How does a binder grip a site that mixes exposed backbone, charged side chains and greasy loop residues? That is the problem posed here by 30S ribosomal protein S24e from Nitrososphaerota, and the binder is a 115-residue nanobody.

Target: MEFIETNQTYNKLLKRHELHALIEFEQSPPTRKEMAQAIASRFNVPENHVVILKMECLFGSRRMRVHSHIYDNADDMRRFERGYILKRNELVQ

Starting nanobody: QVQLVESGGGLVQAGGSLRLSCAASGFDFEKIMGAWYRQAPGKEREWVAAIKGKGSETKYADSVKGRFTISRDNAKNTVYLQMNSLKPEDTAVYYCYVSDDDSYWGQGTQVTVSA

The two are predicted to dock like this:
Amino acid sequence: MEFIETNQTYNKLLKRHELHALIEFEQSPPTRKEMAQAIASRFNVPENHVVILKMECLFGSRRMRVHSHIYDNADDMRRFERGYILKRNELVQ
Amino acid sequence: QVQLVESGGGLVQAGGSLRLSCAASGFDFEKIMGAWYRQAPGKEREWVAAIKGKGSETKYADSVKGRFTISRDNAKNTVYLQMNSLKPEDTAVYYCYVSDDDSYWGQGTQVTVSA
């Protein structure tokens, strides 16, 4: 997997980075878990601080647009992130 | 709640046909891209076919062109893969993939083609 474009801003109120990425994959789209792992590795952060909000595969290409939040800590993540998003990312029960 | 349920897999002799179905719920079905991927034992998942949201644009892997047809029924929220002239090398677990603003995978359905 390769990061083609990244745009990252910091939200001081919610204590998180807000990432928009364009990625290119080899044979099949990454799973949500694989994407979170790749972002954690790319940005040198714990995987459990990475929340995937959206993953949109671009028709006719091996490219995907990803929207992610990267929190400074897990407590703020659980406080500020929407519960259904945390559940989809397997970060809460 | 978003769910994808594949069905239609099974055992078939070479030259035969199967129709796979992927029923989707929790989507705005007209806006989604649908696709099928497959994974043979000991190999990586590979793309098979894709269909754009309104069904007018389709694409196929070279290995299945002329044999497989992807389609959709928006009234039933379902994506189909018609597989004709099946070969032993088509043996794989077939996965439904759906993308709108997000990506979702089905659990897979086994297709086995005997010589």

Every structure and binding verdict here is a computed prediction, not a measurement. Numbering runs sequentially along each chain, without an antibody scheme. Each round changes the current lead, the best nanobody so far.

Q: Is S103L predicted to be beneficial, detrimental or neutral?

A: Detrimental, so the starting design stays. In the binder's CDR3 loop, S103 hydrogen-bonds to the backbone of target M55. Leucine is bulkier and has no hydroxyl, which may spoil that fit, and the variant cannot be placed reliably.

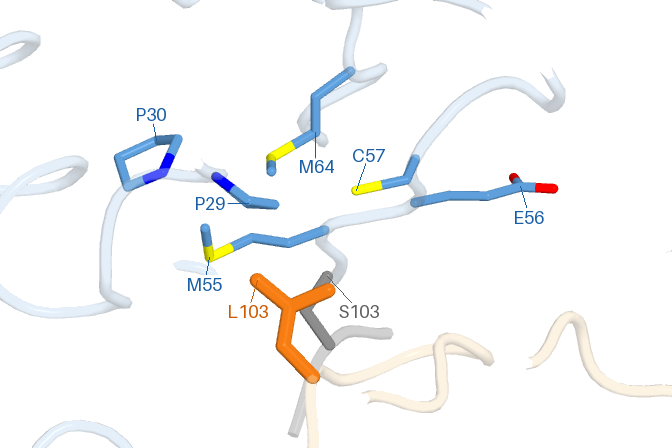
S103L near target P29, P30 and M55, with the old side chain gray, the new one orange and target residues blue. Throughout, dashed lines are the polar contacts of just the one model drawn; the text goes by what most predictions agree on, which may be fewer bonds.

Q: How does K52N+S103N compare with the current lead in predicted affinity?

A: It outperforms the lead and replaces it. In CDR2, N52 rests against target F59, as lysine did. Position 103 switches its hydrogen bonding to the backbone of target P30, while binder D102 takes over backbone pairing with target M55 and loses its salt bridge to target R88. This rearrangement may explain the gain, though neither change is tested alone.

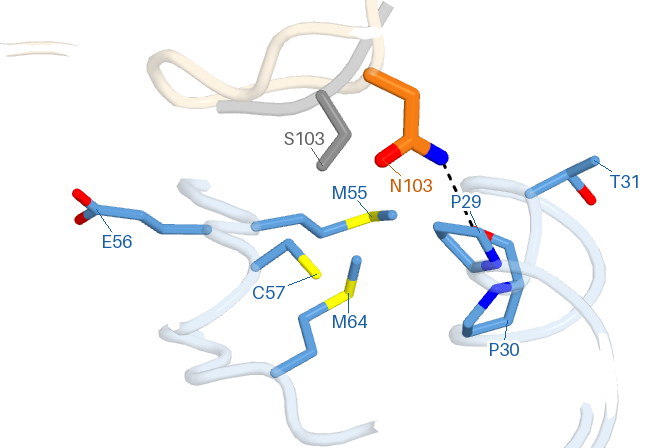
S103N beside target P29, P30 and M55.

Q: What verdict would you give N52W+D101N+N103V?

A: Unfavourable; predicted binding drops sharply, and the lead stands. W52 still meets target F59, but the pose shifts. N101 loses the salt bridge to target K54 and backbone pairing with M55, and V103 trades its hydrogen bond for packing against target P29. New packing apparently fails to replace those polar links.

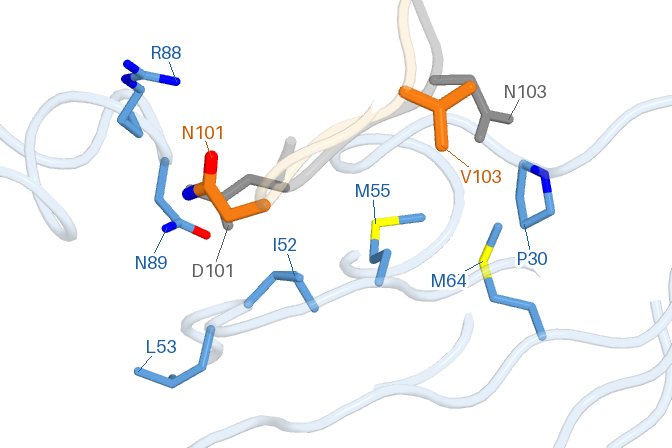
D101N+N103V near target P30, M55 and R88, with the old binder laid onto the new pose.

Q: With T58L+D102I, would the modelled complex be more or less stable?

A: Much less stable, so both are dropped. T58 in CDR2 only grazes target F59, whereas D102 forms a salt bridge with target R32 and pairs with the M55 backbone. No dependable pose emerges; the missing carboxylate is the likelier culprit.

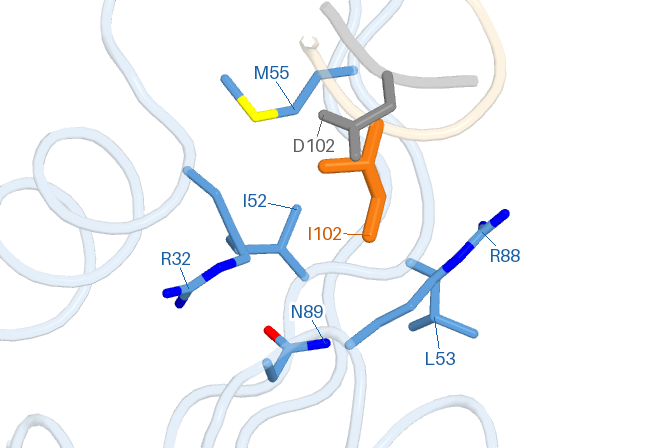
D102I near target R32, M55 and R88.

Q: Suppose T58R+Y97S+D101V were present. Would you expect a poorer binder or a better one?

A: A far poorer one is predicted, and it is discarded. In the lead, Y97 of CDR3 covers target P29 and C57, and D101 pairs with target K54. The variant gives up both ring and charge, and its uncertain placement leaves the three effects unresolved.

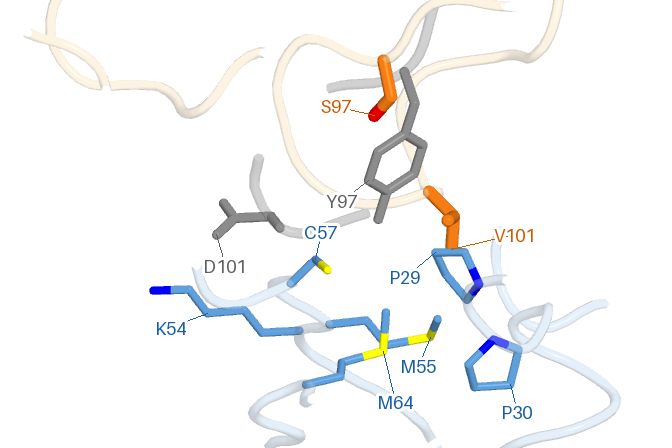
Y97S+D101V laid onto the earlier pose, near target P29, K54 and C57.

Q: Is predicted binding lower or higher after N103D?

A: Much lower, so N103 stays. Its hydrogen bond goes to the backbone of target P30, and a proline backbone can accept such a bond but cannot donate one. Aspartate keeps the size but lacks the amide donor, which may be why no convincing complex forms.

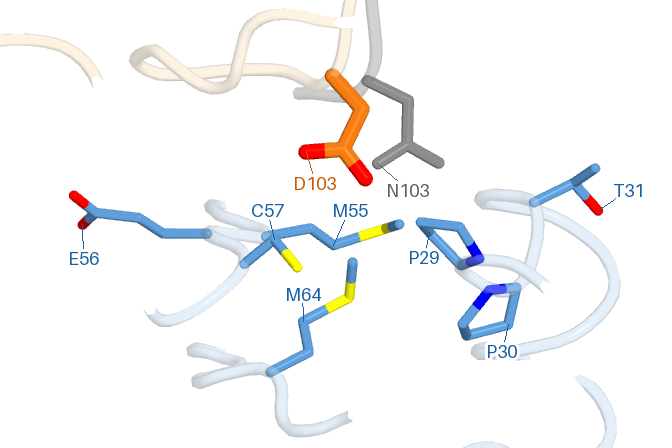
N103D laid onto the earlier pose, near target P30, T31 and M55.

Q: Choose a label for I51Y+E57Y: beneficial, detrimental or neutral.

A: Strongly detrimental in the prediction; neither is kept. In the lead's CDR2, I51 brushes target F59 and E57 lies against it. Aromatic partners might seem to suit phenylalanine, but two large rings could crowd this loop. The pose is too uncertain to tell.

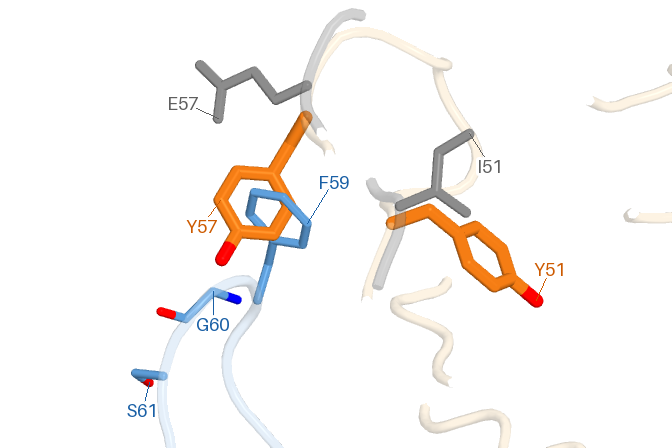
I51Y+E57Y laid onto the earlier pose, near target F59, G60 and S61.

Q: How does the expected affinity of N52K+N103Q compare with the current lead's?

A: It falls far short and is set aside. K52 still contacts target F59, and Q103 still bonds to target P30. However, binder D102 loses backbone pairing with target M55 while regaining the R88 salt bridge. The longer glutamine may nudge CDR3 out of line, although the lysine could contribute.

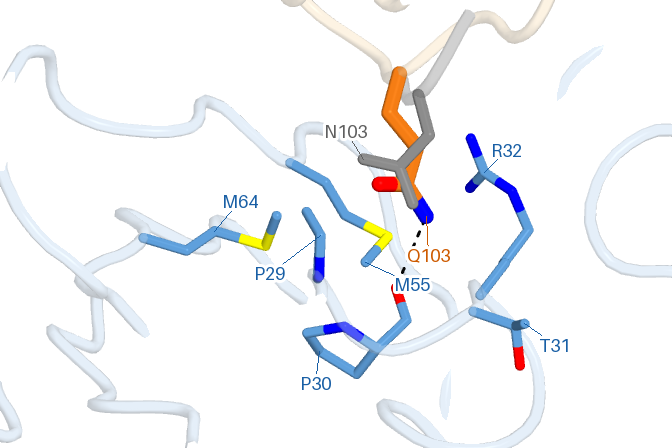
N103Q beside target P30, R32 and M55.

Q: What is your verdict on N103W?

A: Unfavourable; computed binding falls steeply, and asparagine remains. The large indole probably cannot fit where the small amide reaches the backbone of target P30. The model finds no trustworthy arrangement.

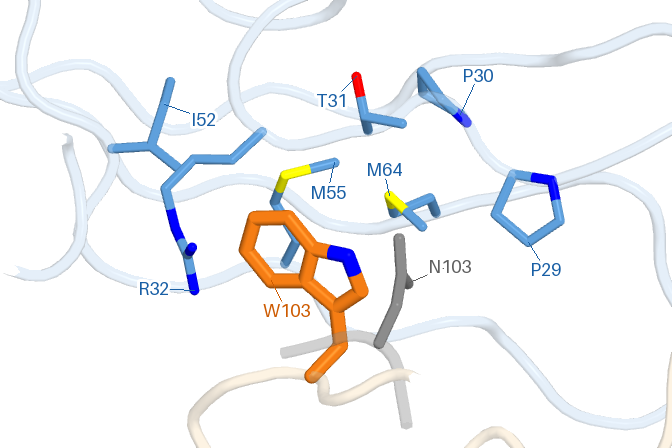
N103W among target P29, P30, M55 and M64.

Q: If E57L+Y97F+D101A went in, would the complex be more or less stable?

A: Far less stable, as modelled, so the lead holds. L57 still touches target F59, F97 still covers target P29 and C57, and A101 keeps backbone pairing with target M55. The visible loss is the packing and salt bridge with target K54, which points to D101A without isolating it.

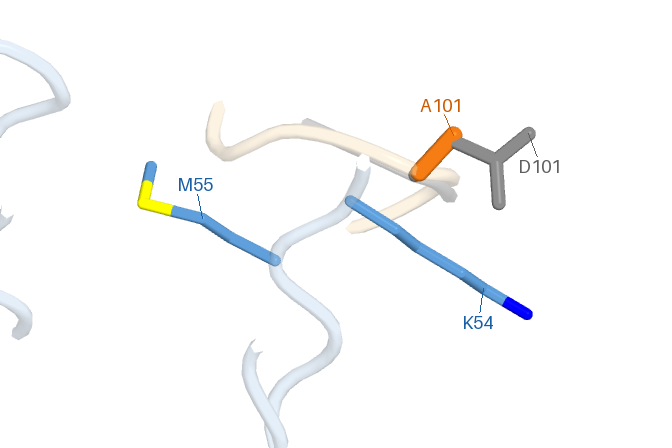
D101A beside target K54 and M55.

Q: Suppose the nanobody carried N52S+D101L. Would it bind better or worse?

A: Far worse, by prediction, and the pair is rejected. The lead's N52 meets target F59 and its D101 engages target K54 and M55; the variant has no settled position. Every replacement of D101 so far has fared badly, suggesting its charge matters, though each came with other changes.

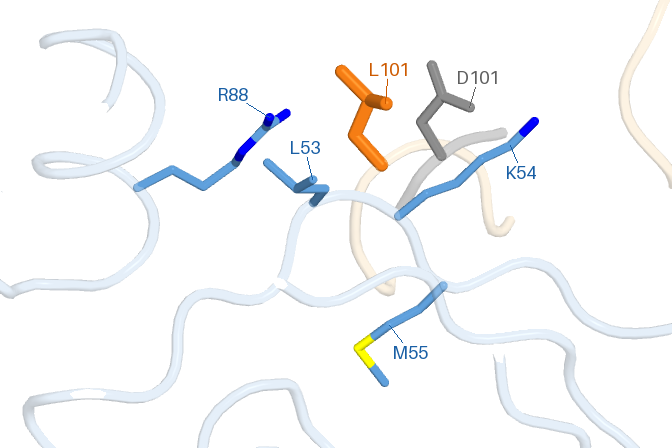
D101L near target K54, M55 and R88.

Q: Is modelled binding lower or higher after E57F+K59L?

A: Much lower, leaving the lead unchanged. Binder E57 and K59 both lie against target F59, and K59 also reaches target G60. Greasier replacements yield no credible pose, so shape or charge may matter more here than hydrophobicity.

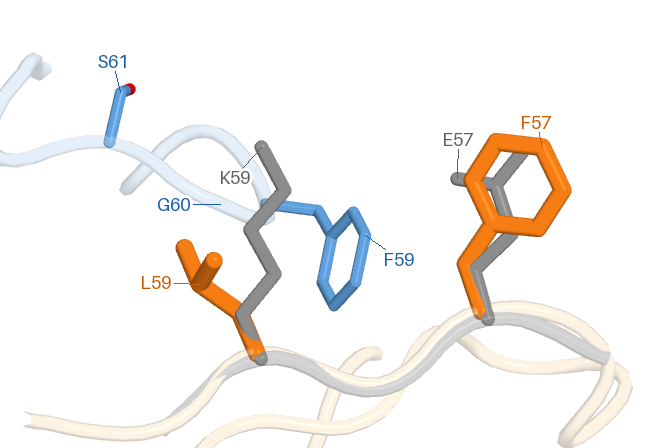
E57F+K59L laid onto the earlier pose, near target F59 and G60.

Q: Which label fits Y97L: beneficial, detrimental or neutral?

A: Strongly detrimental to predicted binding, so tyrosine stays. Leucine hardly reaches target P29 and C57, where the ring sat snugly, and binder N103 loses its bond to target P30. The ring seems both to fill space and to steady nearby contacts.

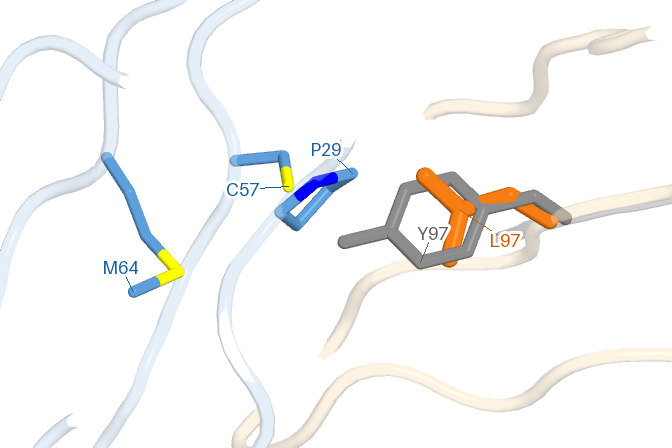
Y97L beside target P29, C57 and M64.

Q: How does D100F compare with the current lead in computed affinity?

A: It does better and becomes the lead. D100 in CDR3 has no lasting target contact, and F100 only skims target K54, M55 and E56. Neighbouring binder D101 gains a backbone hydrogen bond to target R32. The benefit may be indirect, through loop shape or less negative charge near target E56.

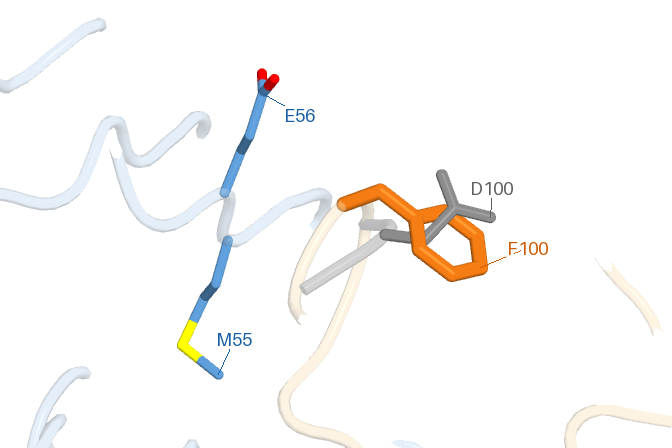
D100F beside target M55 and E56.

Q: What verdict does I51T+S99Y earn?

A: Unfavourable; predicted binding drops greatly, and neither is retained. I51 is marginal to target F59, but S99 in CDR3 bonds to the backbone of target M55 and C57. Tyrosine is plausibly too large there, though no reliable structure confirms it.

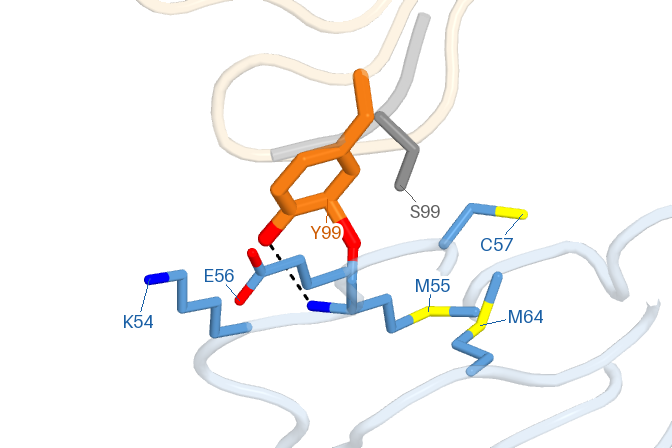
S99Y near target M55, E56 and C57.

Q: Would G34L+S56G+S99T make the modelled complex more or less stable?

A: More stable, and all are carried forward. Binder positions 34 in CDR1 and 56 in CDR2 make no steady target contact before or after. T99 keeps the bond to target M55, loses that to C57, and packs against E56 as well as C57. Binder M33 also gains contact with target C57. Threonine's extra methyl may improve the fit, but the other changes could help by shaping the loops.

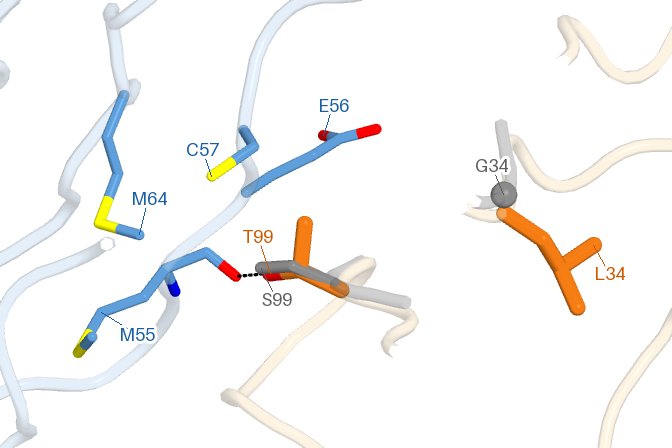
S99T+G34L with target M55, E56 and C57.

The best design overall carries G34L+K52N+S56G+S99T+D100F+S103N and is predicted to bind far better than the start.

Final nanobody: QVQLVESGGGLVQAGGSLRLSCAASGFDFEKIMLAWYRQAPGKEREWVAAINGKGGETKYADSVKGRFTISRDNAKNTVYLQMNSLKPEDTAVYYCYVTFDDNYWGQGTQVTVSA

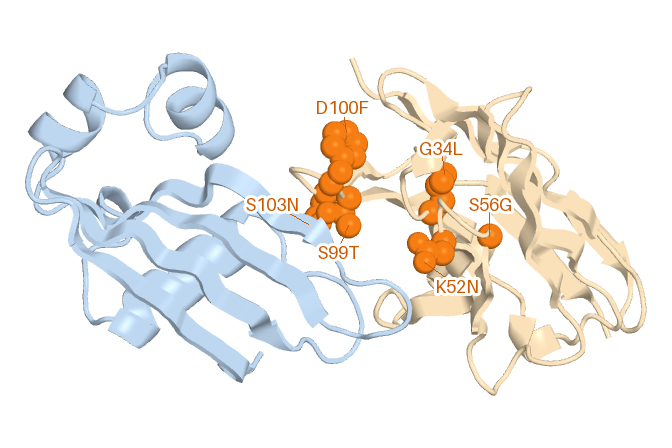
The final complex, with the target pale blue, the binder pale orange and side chains that differ from the start as orange spheres.

The predictions favour a CDR3 that hydrogen-bonds to the target's backbone and complements its positive charges. That means a small hydroxyl-bearing residue at binder position 99 for target M55, asparagine at 103 for target P30, and aspartates at 101 and 102. In the final model both aspartates pair with the target's M55 backbone and form salt bridges with its R88; D102 also bridges to target R32, while D101 no longer bridges to K54.

Around this core, the models favour an aromatic ring at binder position 97 over target P29 and C57, with framework Y37 and W105 also against P29. Binder M33, A50, N52, E57 and K59 surround target F59. The things to avoid are bulk or negative charge at 103, leucine at 97 and, on the weaker evidence of combined changes, removing either aspartate or adding large rings at 99 or in CDR2.